The starting design is an antibody Fv against a bacterial HTH cro/C1-type domain-containing protein. All structures and binding effects here are computed, not measured.

Target: MITELNNKQQSKADKELAAYRLRQARIDAGYPTANHASVSFGWSIKTYLQHEEAKRPFNAETALKYSKAFKVSSVWLLGGNADV

Starting design: VH: QVQLVQSGAEVKKPGASVKVSCKASGYTFTSGAINWVRQAPGQGLEWMGNIWPHYGDTNYNEKFKNRVTMTRDTSTSTVYMELSSLRSEDTAVYYCARRRGGGLLYWGQGTLVTVSS VL: DIVMTQSPDSLAVSLGERATINCKSSQSLDFIDVDGSFLTWYQQKPGQPPKLLIYWSSTRASGVPDRFSGSGSGTDFTLTISSLQAEDVAVYYCQNMKSISLTFGGGTKVEIK

Co-folded model of the target and the binder:
Amino acid sequence: MITELNNKQQSKADKELAAYRLRQARIDAGYPTANHASVSFGWSIKTYLQHEEAKRPFNAETALKYSKAFKVSSVWLLGGNADV
Amino acid sequence: QVQLVQSGAEVKKPGASVKVSCKASGYTFTSGAINWVRQAPGQGLEWMGNIWPHYGDTNYNEKFKNRVTMTRDTSTSTVYMELSSLRSEDTAVYYCARRRGGGLLYWGQGTLVTVSS
Amino acid sequence: DIVMTQSPDSLAVSLGERATINCKSSQSLDFIDVDGSFLTWYQQKPGQPPKLLIYWSSTRASGVPDRFSGSGSGTDFTLTISSLQAEDVAVYYCQNMKSISLTFGGGTKVEIK
Repeated sequence: MITELNNKQQSKADKELAAYRLRQARIDAGYPTANHASVSFGWSIKTYLQHEEAKRPFNAETALKYSKAFKVSSVWLLGGNADV
Repeated sequence: QVQLVQSGAEVKKPGASVKVSCKASGYTFTSGAINWVRQAPGQGLEWMGNIWPHYGDTNYNEKFKNRVTMTRDTSTSTVYMELSSLRSEDTAVYYCARRRGGGLLYWGQGTLVTVSS
Repeated sequence: DIVMTQSPDSLAVSLGERATINCKSSQSLDFIDVDGSFLTWYQQKPGQPPKLLIYWSSTRASGVPDRFSGSGSGTDFTLTISSLQAEDVAVYYCQNMKSISLTFGGGTKVEIK
């Protein structure tokens, strides 16, 4: 019970951090809106917004896609400490 | 807390090369680009190029692309800008700067490079 | 490359009076599909690195006093200092943030008259 609650809270926090970092990476790469980025890379705006708004987590494969687009570490996008 | 600390002033002769370092701290080094901007005495700001530390991708101002090389060392969170075939016109203060959102928010202290015969 | 042209080259303004600096770009800096532009303003005092003042044409950076404002769209942009203070004596630069080459305007020196 307590372990499951802690896992749910940690998962929510991880999703929120990833969404925050995704938005910051987008803006810092020169895409002021989610729509601008999604059109530029041919992404589904609905799916992208779910990730950036923390409505759905994104996996490592999707993080790598965003990493290549915004030129940042995919591990960092997912909430890790990816210096080196 | 974000800091960009640059190497010290350099005096060079024409035809030499200079390599300026910029050590980043207080943020995740691979989370965005570092830009290089120079300023000759009494003159305006001139963008030289940038480097994206995670993949090492670079973009150079066409004016410099045959003489400038930007590199990084992720293990020390440091970027380098090397300018070769120096001329007296290359005398300037060289800045590194980190982009955040719509602008270059964090700047190094600047490195004076003097090129004199 | 996007060419950035500032005017005037220098400007003398009495304390407490309004200073107006213009910046033109060789092509539109506007965002696609929303309001906003890839135009940034910096303040630089002697012996110091530039300081970010305004980004996206009109958004003040954190800690920048209300007397600084940015406006404009398309290719024409303005930085306004509504009531010049002594500490506002500096050179001001606009910058294109749209293209890969982040080109600067030539600068505008603001002095006290």

Antibody residues carry H: (heavy) or L: (light) and are numbered sequentially along each chain; target residues have no prefix. CDR-H1 lies against Trp76 and Asp83, CDR-H2 covers Ser67 to Ser73, and CDR-H3 meets the helix bearing Asp28. CDR-L1 rests on Pro32, Thr33 and His36. Each mutant is compared with the parent, the best design so far.

## H:Thr30 and H:Tyr55

Problem: What is H:T30K/H:Y55N likely to do to binding?

Solution: Likely diminish it greatly. In the parent, H:Thr30 forms a backbone hydrogen bond with Ser73, while H:Tyr55 hydrogen-bonds to Ser67 and lies against Lys68 and Lys71. The mutant cannot be placed reliably, so its contacts are unknown. Asparagine may be too short to replace the ring, and the added lysine may be unwelcome near those lysines.

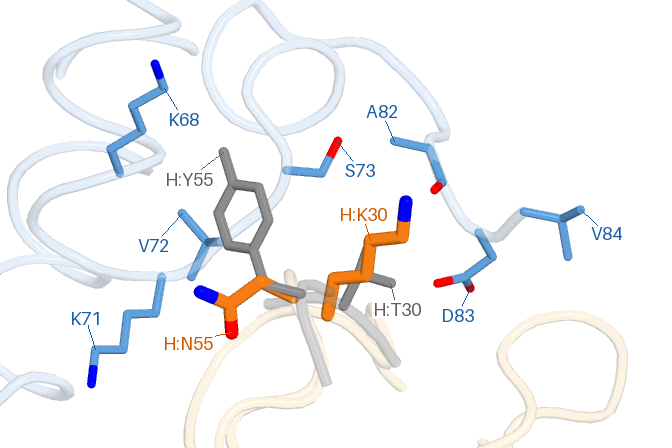
H:T30K/H:Y55N overlaid on the parent's pose near Lys68, Lys71 and Ser73, with old side chains gray, new ones orange and target residues blue. The close-ups each come from a single predicted structure, whose polar contacts are dashed; only those that persist from model to model count as bonds in the text.

## H:Tyr27 and L:Phe31

Problem: Does H:Y27K/L:F31D improve binding?

Solution: No, predicted binding is much worse, and no dependable pose emerges. H:Tyr27 only grazes Asp83, whereas L:Phe31 sits on Pro32. Aromatic rings pair well with proline, and a charged aspartate is probably a poor substitute, though either mutation could be responsible.

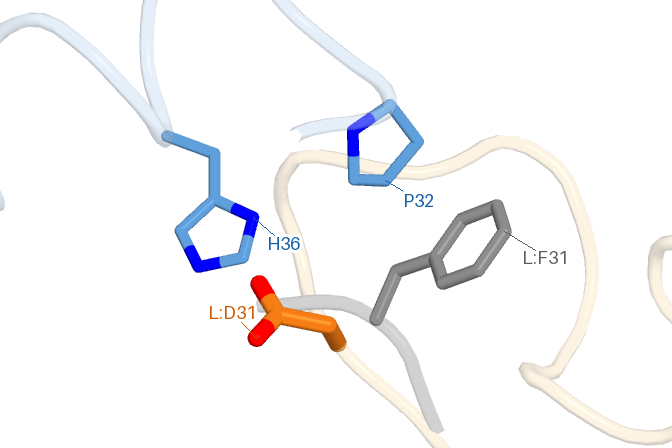
L:F31D overlaid on the parent's pose beside Pro32 and His36.

## H:Phe29 and H:Asp57

Problem: Is the H:F29W/H:D57E version a better binder than the parent?

Solution: No, it is predicted to be far poorer, with an uncertain placement. In the parent, the H:Phe29 backbone hydrogen-bonds to Asp83 and H:Asp57 forms a salt bridge with Lys71. Both mutations keep the chemistry but add size, which might displace the loop or misalign the charges.

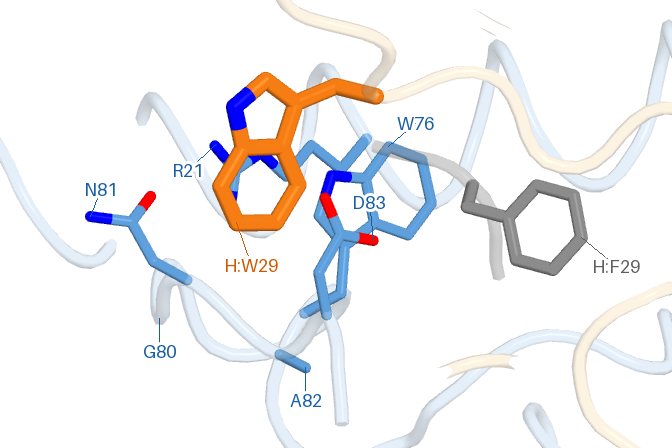
H:F29W overlaid on the parent's pose near Trp76, Ala82 and Asp83.

## H:Ser31 and H:Asp57

Problem: How does H:S31G/H:D57W rate for affinity?

Solution: Strongly negative, most likely. The model settles on no trustworthy pose. Glycine removes the side chain that H:Ser31 rests against Trp76, and tryptophan cannot replace the salt bridge from H:Asp57 to Lys71. Either loss could matter.

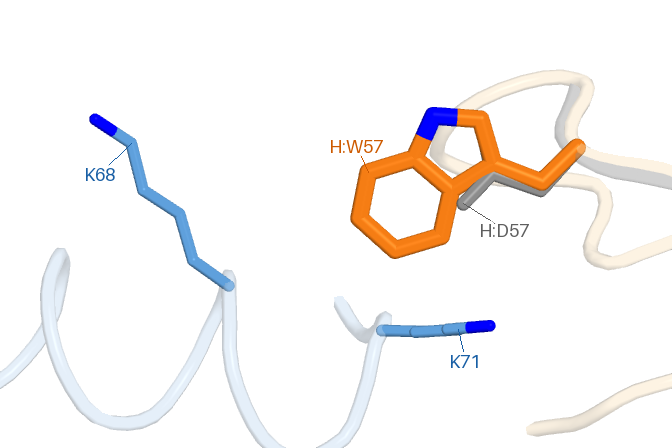
H:D57W overlaid on the parent's pose beside Lys68 and Lys71.

## L:Phe38 and L:Ser99

Problem: What should L:F38Y/L:S99G do to binding?

Solution: Likely enhance it. L:Phe38 lies against Pro32 and His36; tyrosine keeps the Pro32 contact and adds a hydrogen bond to the Gly30 backbone. Elsewhere, H:Arg100 gains a hydrogen bond to Tyr20, and L:Asp33 bonds to and packs against Thr33.

Position L:99, in CDR-L3, has no lasting target contact before or after. The new hydroxyl is thus the more visible explanation, although the mutations are not tested separately. Both are carried forward.

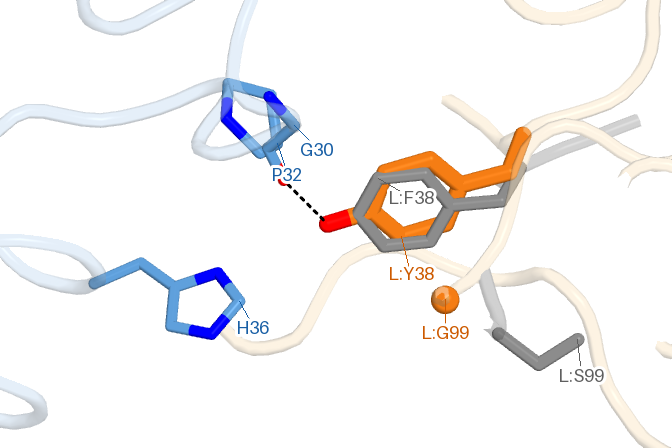
L:F38Y/L:S99G with Gly30, Pro32 and His36.

## H:Ser31 and L:Val34

Problem: Does H:S31G/L:V34T strengthen binding?

Solution: No, it is expected to weaken it sharply. Glycine gives up serine's contact with Trp76 and merely brushes Asp28 and Val72. Threonine, similar in shape to L:Val34 but more polar, scarcely reaches Thr33. L:Trp56 gains contact with Pro32, but the H:Thr30 bond to Ser73 and the L:Asp33 packing on Thr33 disappear. The fit appears to loosen on both chains.

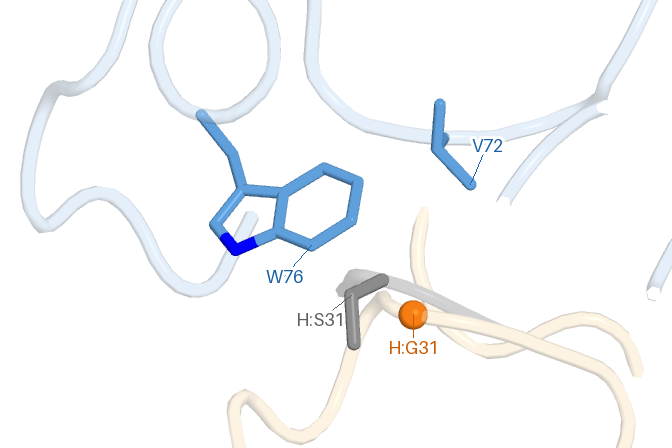
H:S31G beside Val72 and Trp76.

## H:Phe29 and L:Leu102

Problem: Is H:F29L/L:L102H a better binder than the parent?

Solution: Yes, it is predicted to be better. Leucine keeps a backbone hydrogen bond to Asp83, and position L:102 makes no persistent contact as either residue. The differences lie around H:29: H:Thr30 takes over from H:Thr28 against Trp76, H:Ser31 hydrogen-bonds to Asp28, and H:His54 bonds to the Val84 backbone. The bonds from H:Thr30 to Ser73 and H:Arg100 to Tyr20 are lost.

Leucine may let CDR-H1 settle differently, but an indirect effect of the histidine cannot be excluded. This mutant becomes the parent.

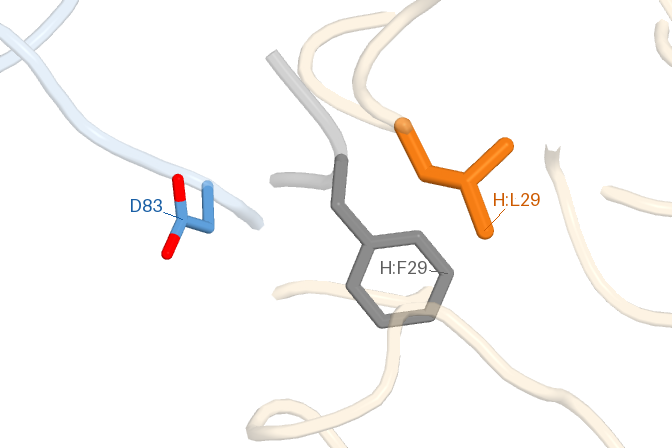
H:F29L next to Asp83.

## H:Leu29 and L:Phe31

Problem: How would H:L29M/L:F31Y rate for affinity?

Solution: Very negative, most likely. Tyrosine sits on Pro32 as phenylalanine does, but methionine loses the backbone bond to Asp83. H:His54 also releases Val84, and H:Tyr55 stops packing against Ser67. New contacts with Ala25 and His36 apparently do not compensate. The flexible methionine may support the loop less well than leucine.

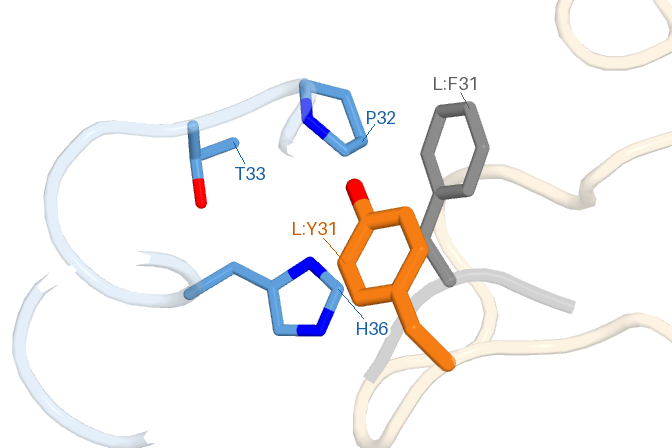
L:F31Y with Pro32, Thr33 and His36.

## H:Trp52 and H:Arg100

Problem: What is the likely effect of H:W52L/H:R100M on binding?

Solution: A large drop is predicted, and the mutant has no reliable pose. In the parent, H:Trp52 spans Ala29 and Lys71, while H:Arg100 lies against Asp28 and forms a salt bridge with it. Leucine offers less surface and methionine has no charge, so two plausible anchors go at once.

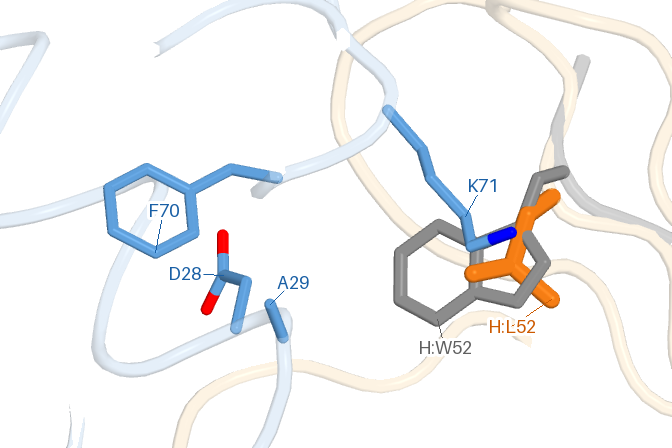
H:W52L overlaid on the parent's pose near Asp28, Ala29 and Lys71.

## H:Gly101 and L:Ile32

Problem: Does H:G101P/L:I32S improve binding?

Solution: No, computed binding is far worse. The H:Gly101 backbone hydrogen-bonds to Asp28; proline, which lacks an amide hydrogen, packs against Ile27 instead. Serine keeps little of the contact between L:Ile32 and His36.

H:Arg99 gains a bond to the Asp28 backbone, but CDR-H1 returns to earlier contacts, and the bonds from H:Ser31 to Asp28 and H:His54 to Val84 are lost.

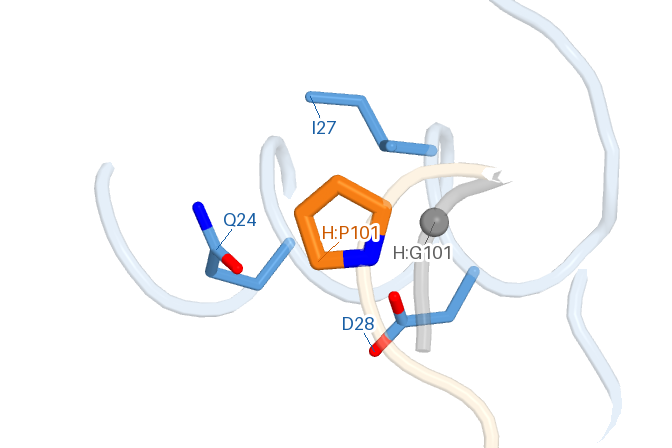
H:G101P with Gln24, Ile27 and Asp28.

## H:Ser31 and H:Tyr55

Problem: Would H:S31T/H:Y55T bind better than the parent?

Solution: No, it is predicted to bind much more poorly. At H:31, threonine keeps the Asp28 bond and Trp76 contact and adds packing on Ala25 and Asp28. At H:55, it retains only Lys71, giving up Ser67 and Lys68. The H:Thr28 contact with Asp83 and the H:His54 bond to Val84 also go. Losing the tyrosine's reach seems the likelier cause, though the extra methyl at H:31 could contribute.

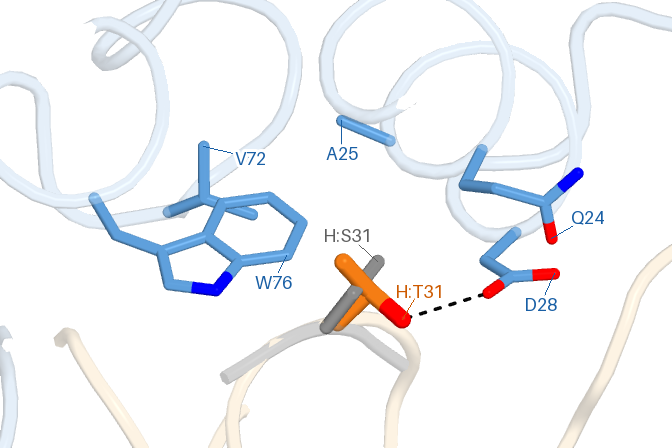
H:S31T among Ala25, Asp28 and Trp76.

## H:Gly101 and L:Asp33

Problem: Is H:G101E/L:D33Q positive, negative or null for affinity?

Solution: Negative, most likely. Glutamate loses the glycine's backbone bond to Asp28, perhaps because like charges repel or a side chain does not fit. L:Asp33 hydrogen-bonds to Thr33 and Asn35, but the antibody shifts and the glutamine lands on Trp76 instead. L:Ile32 leaves His36, L:Val34 leaves Thr33, and H:Thr28 leaves Asp83.

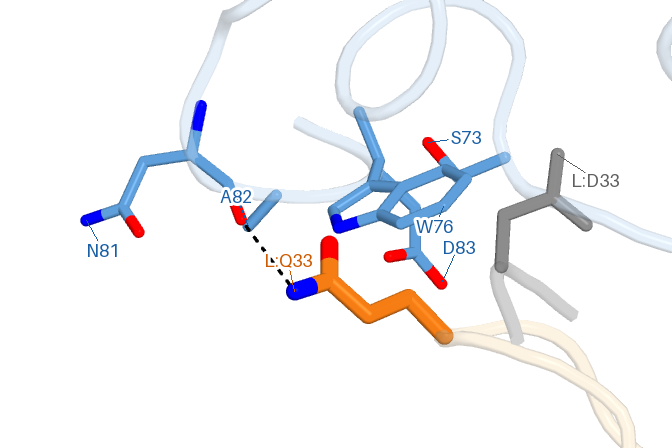
L:D33Q near Ser73, Trp76 and Asp83, with the parent overlaid on the mutant's pose.

## H:Thr28 and L:Phe31

Problem: What is H:T28S/L:F31G likely to do to binding?

Solution: Likely reduce it severely, and its position on the target is unresolved. Serine drops a methyl from the residue touching Asp83, while glycine removes the whole ring from Pro32. The second is the larger chemical change and may also make CDR-L1 floppier.

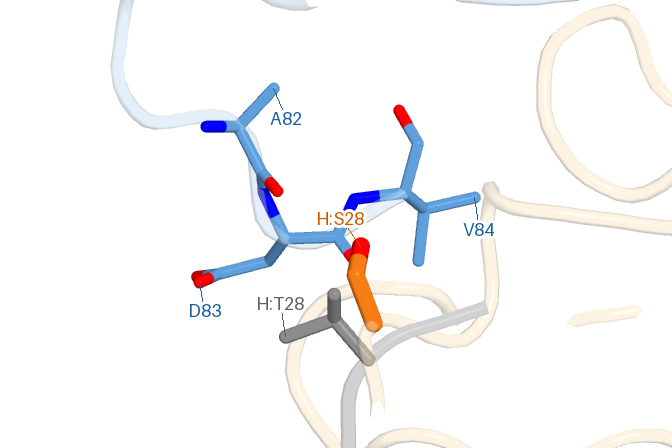
H:T28S overlaid on the parent's pose near Ala82, Asp83 and Val84.

## H:Gly32 and L:Ile32

Problem: Does H:G32A/L:I32L help binding?

Solution: No, the prediction is much worse. H:Gly32 only skims Asp28; the pose moves, and alanine skims Val84 instead. Leucine barely reaches His36, where isoleucine packs. CDR-H1 loses contacts with Asp83, Trp76 and Asp28. An added methyl or altered branching may upset a close fit, but the contacts do not reveal which.

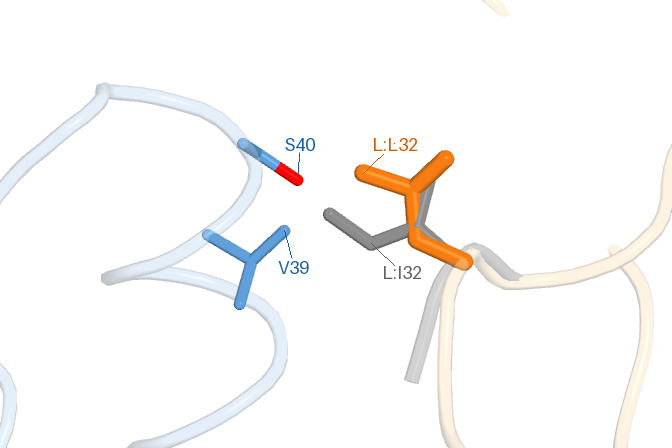
L:I32L near Val39 and Ser40, with the parent overlaid on the mutant's pose.

## H:Leu29 and L:Phe31

Problem: Is H:L29N/L:F31G a better binder than the parent?

Solution: No, it is expected to be far poorer. In place of leucine's backbone bond to Asp83, asparagine hydrogen-bonds to Trp76 and the backbones of Ala82 and Asp83, and packs against Trp76 and Ala82. However, glycine leaves Pro32, H:Thr30 loses Trp76, and H:His54 loses Val84. The new polar contacts may not repay those losses.

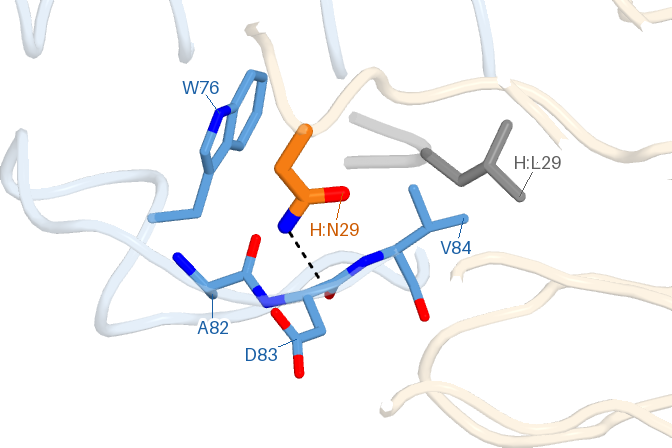
H:L29N with Trp76, Ala82, Asp83 and Val84.

## What the target wants

The best design carries H:F29L/L:F38Y/L:S99G/L:L102H. It has a confidently modelled interface and is predicted to bind far better than the start.

Final design: VH: QVQLVQSGAEVKKPGASVKVSCKASGYTLTSGAINWVRQAPGQGLEWMGNIWPHYGDTNYNEKFKNRVTMTRDTSTSTVYMELSSLRSEDTAVYYCARRRGGGLLYWGQGTLVTVSS VL: DIVMTQSPDSLAVSLGERATINCKSSQSLDFIDVDGSYLTWYQQKPGQPPKLLIYWSSTRASGVPDRFSGSGSGTDFTLTISSLQAEDVAVYYCQNMKGISHTFGGGTKVEIK

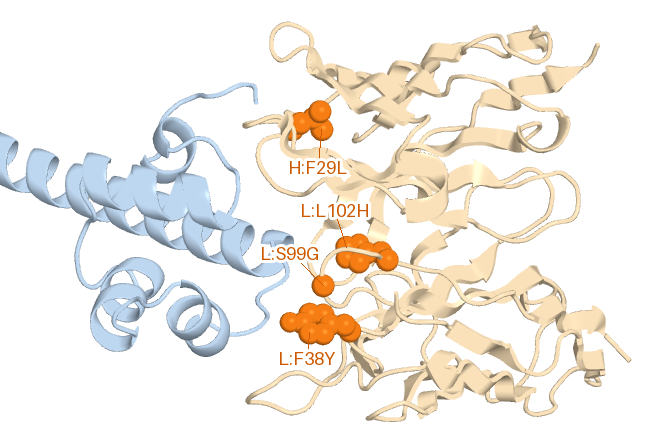
The final complex, with the target pale blue, the antibody pale orange and side chains changed from the start as orange spheres.

Because mutations come in pairs, preferences at single positions are inferences. On the heavy chain, the predictions favor complementary charges: H:Arg100 against Asp28 and H:Asp57 against Lys71. They also favor broad rings, with H:Trp52 over Ala29 and Lys71, H:Tyr55 along Ser67, Lys68 and Lys71, and H:His54 reaching Val84. Leucine at H:29 and small hydroxyl-bearing residues at H:28, H:30 and H:31 suit the surface around Trp76 and Asp83. Glycine appears preferred at H:32 and H:101, beside Asp28.

On the light chain, the predictions favor L:Phe31 and L:Tyr38 on Pro32, with the tyrosine also hydrogen-bonding to Gly30 and His36. Branched, nonpolar L:Ile32 and L:Val34 cover His36 and Thr33, while L:Asp33 bonds to Thr33 and Asn35. L:Gly99 and L:His102 are retained, though no contact explains a benefit.

The predictions argue against stripping rings from Pro32 or the lysine patch, removing either salt bridge, or replacing the glycines near Asp28. Even conservative swaps deserve caution, and new contacts at one position seem worth little if neighboring loops lose theirs.